Biochemist: The target is a Micrococcales NUDIX hydrolase: MDVSFKAVLFDDAGRVLLGTNPRDEWELLGGRADPEDSGPADTITRELVEEAGVPIRVGHLIDIWYYDIPHEGRVAVASYLAHFIGPATLQASHEHSRLAFFSIDELDGLRMPSQYATTIRAAATYLHDRQQKGIQ

The starting binder is a nanobody: EVQLVESGGRLVRTGGSLRLSCAASGSISSLSDMGWFRQAPGKEREVVALIVANADRTWHADFVKGRFTISRDNAKNTVYLQMNSLKPEDTAVYYCAAVSNHDGRDYWGQGTQVTVSS

The two are predicted to dock like this:
Amino acid sequence: MDVSFKAVLFDDAGRVLLGTNPRDEWELLGGRADPEDSGPADTITRELVEEAGVPIRVGHLIDIWYYDIPHEGRVAVASYLAHFIGPATLQASHEHSRLAFFSIDELDGLRMPSQYATTIRAAATYLHDRQQKGIQ
Amino acid sequence: EVQLVESGGRLVRTGGSLRLSCAASGSISSLSDMGWFRQAPGKEREVVALIVANADRTWHADFVKGRFTISRDNAKNTVYLQMNSLKPEDTAVYYCAAVSNHDGRDYWGQGTQVTVSS
Repeated sequence: MDVSFKAVLFDDAGRVLLGTNPRDEWELLGGRADPEDSGPADTITRELVEEAGVPIRVGHLIDIWYYDIPHEGRVAVASYLAHFIGPATLQASHEHSRLAFFSIDELDGLRMPSQYATTIRAAATYLHDRQQKGIQ
Repeated sequence: EVQLVESGGRLVRTGGSLRLSCAASGSISSLSDMGWFRQAPGKEREVVALIVANADRTWHADFVKGRFTISRDNAKNTVYLQMNSLKPEDTAVYYCAAVSNHDGRDYWGQGTQVTVSS
């Protein structure tokens, strides 16, 4: 079973970074491991560089869920909270024709699997709780 | 702790070439990514090029593709930015940055000035 490693990235306004796929559906950025990756953090960092030219620091695992893709089978989606390093300069790739930030209130109006919205809200709650406790 | 020290910035003429160096020292075994950023006066800092530490993969911003090349020498713990076909709009302070996912930190150098005269 394949595993896809995803990054949840918030800007300073609390909006999340998403990208479109060729079917005009929104998704978290990331992808599958390459043989040279030494772990999930390396996979996510490499994928974000390749997909958007975005330097990041990878943090906590937020959740793992099974995505049953019609005619493709089951993929485990492992989503990590991540943080921008410096200002993001977005550069779309062939895998994502558009990159955009969305507020959490906008997520239910997007064409995307509902579990991404659940993951993003969990990441926002986690980040908020750590900030209230002074944990960086 | 990690320290990054940039060097090589100077005045060059339009069309000229320059190589920047970024030497990493300290607890460097946990570094994953390194990269170059630049900031011109009155502008926001922008990413120029990135290198993923263990995959030897690179990314370059569109405004420098074909002209700048990021590379590294793992034996020296040094990342380079080879800058060719320089233009006046490349004038900026260039910063080296590195990520340590294990430390949960990012590290920055002091910057090195590149000035391209017409």

How does it sit, numbering each chain sequentially rather than by an antibody scheme?

Structural biologist: Every structure and change in binding here is computed, not measured. The binder's CDR2 residues L50, V52 and W59 gather around target V49, on a helix, while binder R57 forms salt bridges with target D34 and E50. In CDR3, N101 hydrogen-bonds to a target strand at V58, and V99 rests against target I85.

Biochemist: What does R105S do in CDR3?

Structural biologist: The mutant is far less likely to bind, by the model. The arginine only grazes target R57, which hardly explains why the serine version has no reliable pose.

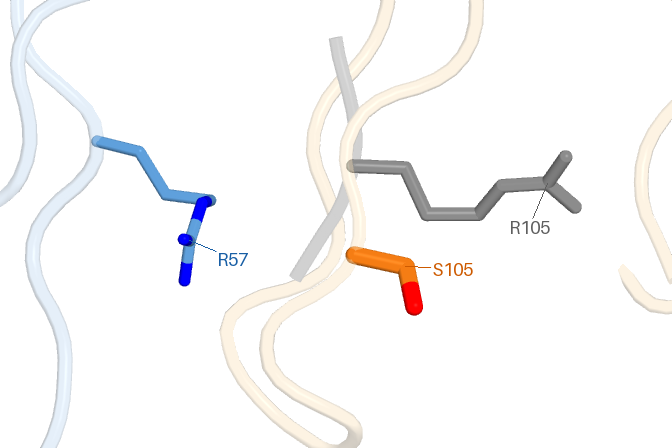
R105S beside target R57, with the old side chain gray, the new one orange and target residues blue. Here and below, any dashes link polar atoms that lie close in one sampled model; only those that persist from model to model count as bonds in the text.

Biochemist: And V99I/S100T/N101S?

Structural biologist: Binding again becomes far less likely, by the model. Originally binder V99 meets target I85, N101 holds target A41 and V58, and S100 has no steady partner. The mutant cannot be placed confidently, and no single mutation can be blamed.

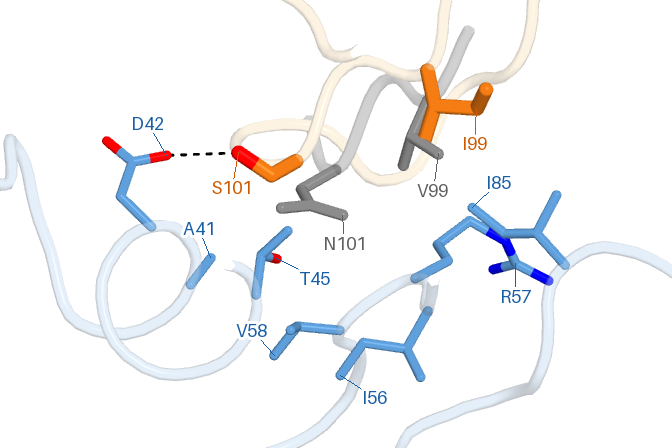
N101S and V99I near target A41, V58 and I85.

Biochemist: What about V99M?

Structural biologist: It too is much less likely to bind, by the model, and its pose is uncertain. Long, unbranched methionine may fit poorly where valine meets target I85.

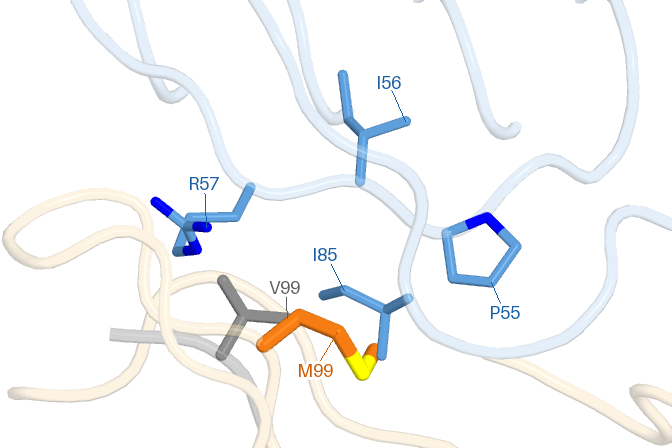
V99M laid onto the earlier pose, near target P55, R57 and I85.

Biochemist: How does S32N/D33Y/A55S fare?

Structural biologist: It is predicted to bind far more tightly, becoming the best design so far. In CDR1, Y33 keeps aspartate's contact with target T45, reaches target I85 and hydrogen-bonds to the backbone of target I56. Binder positions 32 and 55 only skim the surface, before and after. Tyrosine's ring and hydroxyl plausibly suit this partly hydrophobic patch, though the mutations came together.

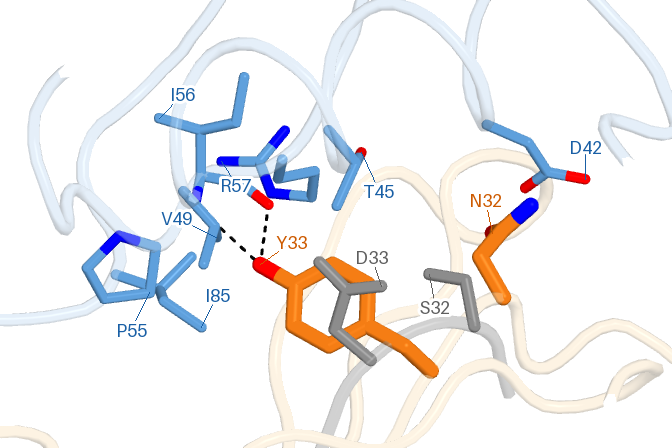
D33Y and S32N near target D42, T45, I56 and I85.

Biochemist: Building on that, N54K/R105L?

Structural biologist: The modelled interaction is essentially unchanged, so neither is kept. Binder position 54 loses faint contacts with target S38 and D42, and leucine brushes target R57 as arginine did.

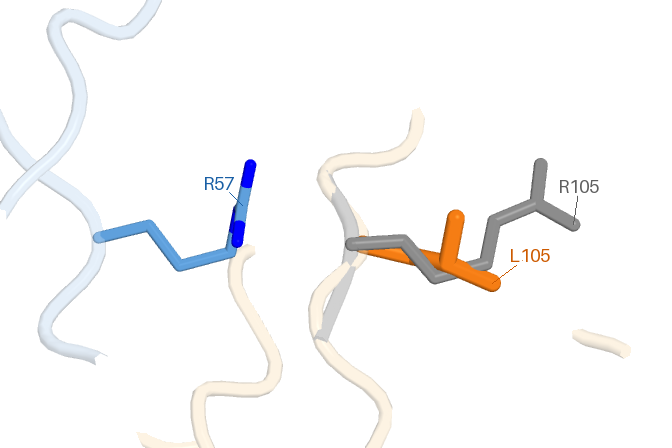
R105L beside target R57.

Biochemist: And N54V/R57T in CDR2?

Structural biologist: The modelled interaction gets stronger, and both are carried forward. Binder V54 trades faint contacts for packing against target E36, and T57 meets target E50. The old arginine had salt bridges to target D34, E36 and D37 but lay near target R46. Relieving that repulsion may help offset the lost bridges.

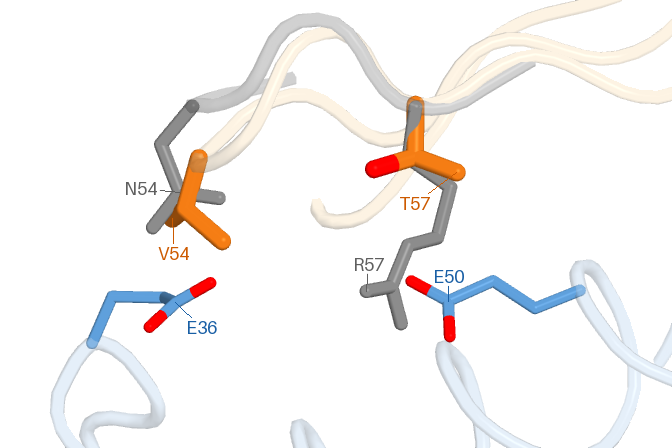
R57T and N54V near target E36 and E50, with the old binder laid onto the new pose.

Biochemist: What happens with I28L/N101S/R105P?

Structural biologist: This mutant is predicted to bind far more weakly. Binder N101 hydrogen-bonded to target T45 and the V58 backbone; serine, perhaps too short, merely grazes target A41. Proline loses a faint contact with target R57, binder position 28 stays off the interface, and the pose shifts.

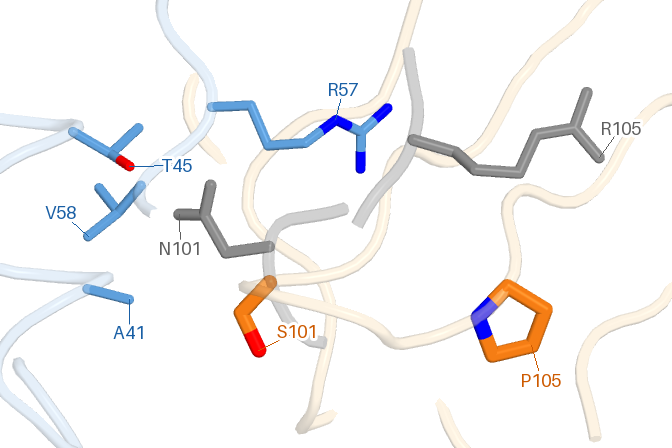
N101S and R105P near target A41, T45, R57 and V58.

Biochemist: And V99I alone?

Structural biologist: It is predicted to bind more tightly and joins the best design so far. Oddly, isoleucine touches target R57 and I85 less than valine did. The pose shifts, bringing binder L50, V52 and V54 onto target I85, T45 and D42, respectively, while some framework contacts go. The benefit may come from that repositioning.

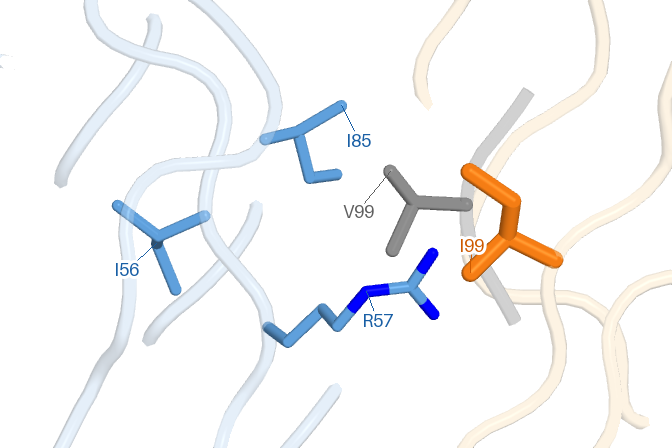
V99I near target I56, R57 and I85.

Biochemist: What about N32Q/V54E?

Structural biologist: The modelled interaction gets much weaker. Binder position 32 switches its hydrogen bond from target D42 to T45. Valine lay against target D42 and R46; glutamate meets target S38 and D42, where like charges may repel. Contacts with target Q91 also disappear.

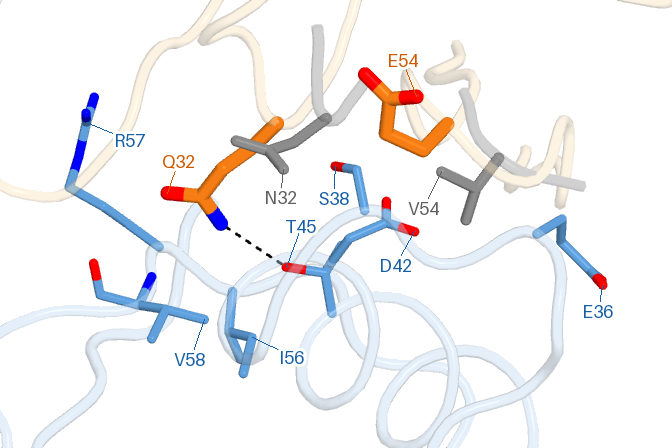
V54E and N32Q near target S38, D42 and T45.

Biochemist: And N101S/H102P?

Structural biologist: That mutant is less likely to bind, by the model. Serine gives up asparagine's packing and its hydrogen bond to the target V58 backbone. Proline finds target G59, where histidine had no steady contact, but apparently does not compensate.

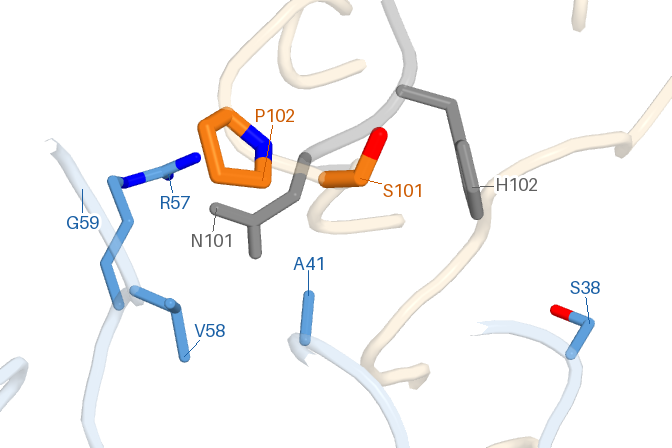
N101S and H102P near target A41, V58 and G59.

Biochemist: What does S100G do?

Structural biologist: Predicted binding is weaker. Serine had no lasting contact, and glycine only brushes target R57, but neighbouring binder N101 loses its bond to the target V58 backbone. Glycine may loosen the loop that positions it.

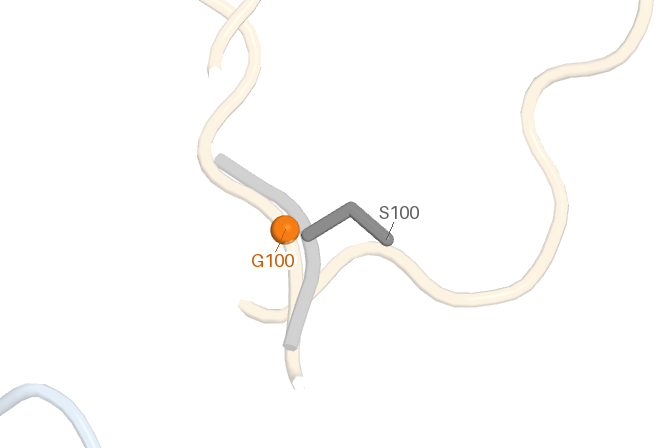
S100G, with no target residue close enough to draw.

Biochemist: And S55T?

Structural biologist: The modelled interaction weakens. Both side chains lie against target R46, but binder V52 loses target T45 and R46, and binder V54 loses target D42. The added methyl may nudge CDR2 off the helix.

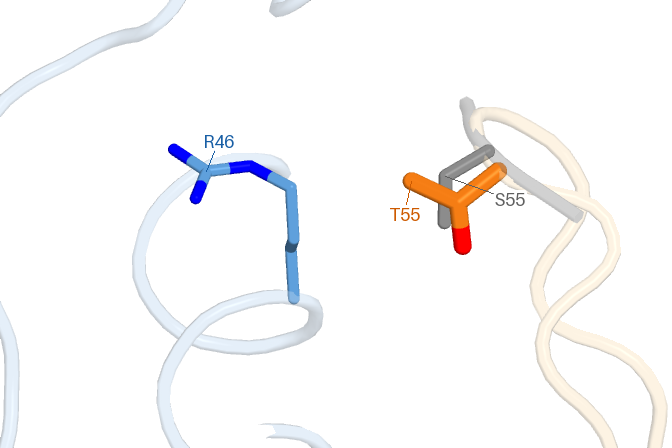
S55T beside target R46.

Biochemist: How about V52Y/T58F/W59S?

Structural biologist: It is predicted to bind more weakly. Tryptophan covered target G53, P55 and Q91, hydrogen-bonding to the G53 backbone and Q91; serine scarcely reaches that patch. Binder Y52 loses valine's packing with target V49, and F58 loses threonine's faint touch there. Removing the indole is a plausible cause, though it is not isolated here.

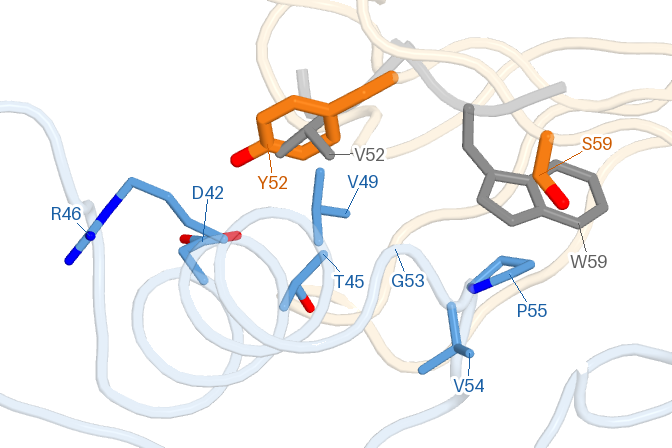
V52Y and W59S near target T45, R46, V49, G53 and P55.

Biochemist: And Y33Q?

Structural biologist: Binding becomes less likely, by the model. Glutamine retains the contact with target T45 and the bond to the I56 backbone, but loses target P55 and I85. That suggests the ring's packing matters beyond the hydrogen bond.

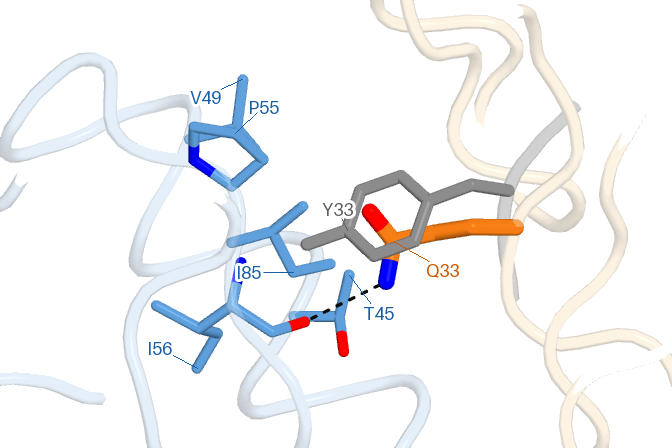
Y33Q near target T45, P55, I56 and I85.

Biochemist: What comes of L50M/V54H/S55Y?

Structural biologist: The modelled interaction gets far weaker. Methionine keeps target P55 but loses I85, and histidine loses valine's contacts with target D42 and R46. Tyrosine keeps target R46 and adds hydrogen bonds to target D37, yet the bulkier set may disturb CDR2's fit.

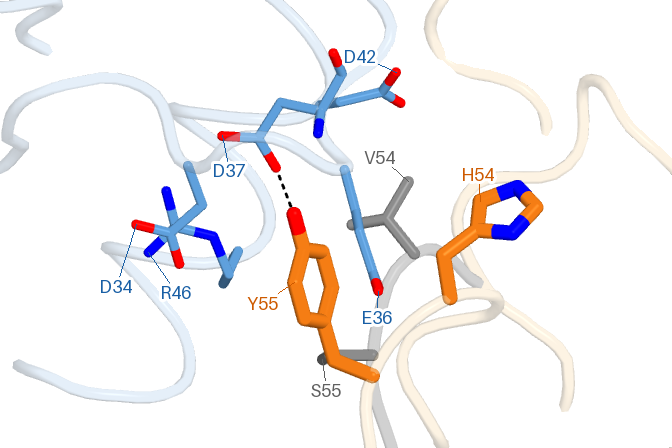
S55Y and V54H near target E36, D37, D42 and R46.

Biochemist: And W59N?

Structural biologist: It is predicted to bind much more weakly. Asparagine bonds to the target V49 backbone and still touches G53, but lacks tryptophan's reach to target P55 and Q91. The pose shifts, and binder Y33 and L50 leave target I85, suggesting the indole helps seat the whole interface.

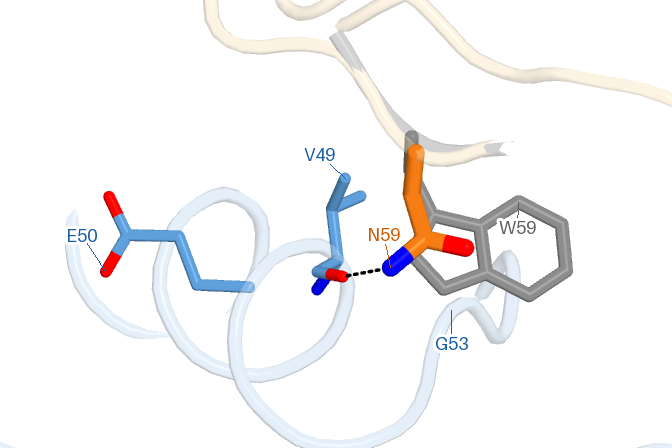
W59N near target V49, E50 and G53, with the old binder laid onto the new pose.

Biochemist: Which design is best overall?

Structural biologist: The one carrying S32N/D33Y/N54V/A55S/R57T/V99I, which has a confidently modelled interface and is predicted to bind far more tightly than the start: EVQLVESGGRLVRTGGSLRLSCAASGSISSLNYMGWFRQAPGKEREVVALIVAVSDTTWHADFVKGRFTISRDNAKNTVYLQMNSLKPEDTAVYYCAAISNHDGRDYWGQGTQVTVSS

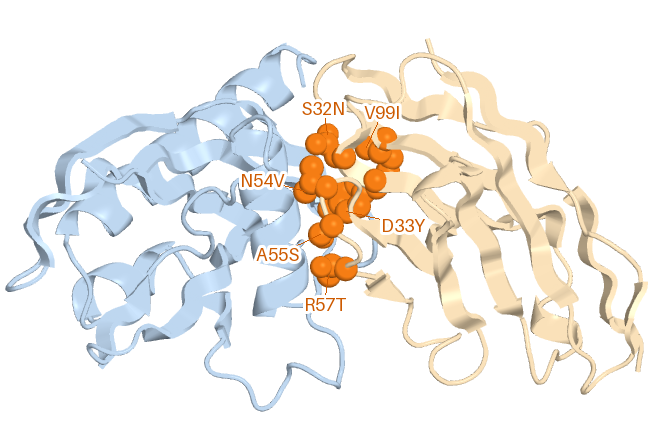
The final complex, target pale blue and binder pale orange, with side chains that differ from the start as orange spheres.

Biochemist: So what does this target want from a binder?

Structural biologist: The predictions favor side chains that both pack and hydrogen-bond to exposed target backbone. Binder Y33 does this at target I56, W59 at target G53, and N101 at target V58. Around them, they favor aliphatic residues: binder L50 over target P55 and I85, binder V52 and V54 against the helix, and isoleucine at 99 in this setting. Small polar residues, serine at binder 55 and threonine at 57, complete the helix contact.

They disfavor trading either aromatic for a smaller polar residue, methionine at binder 99, glycine at 100 and threonine at 55. Shortening binder N101, placing an acid beside target D42 and crowding CDR2 also look unfavorable, though that evidence comes only from combined mutations.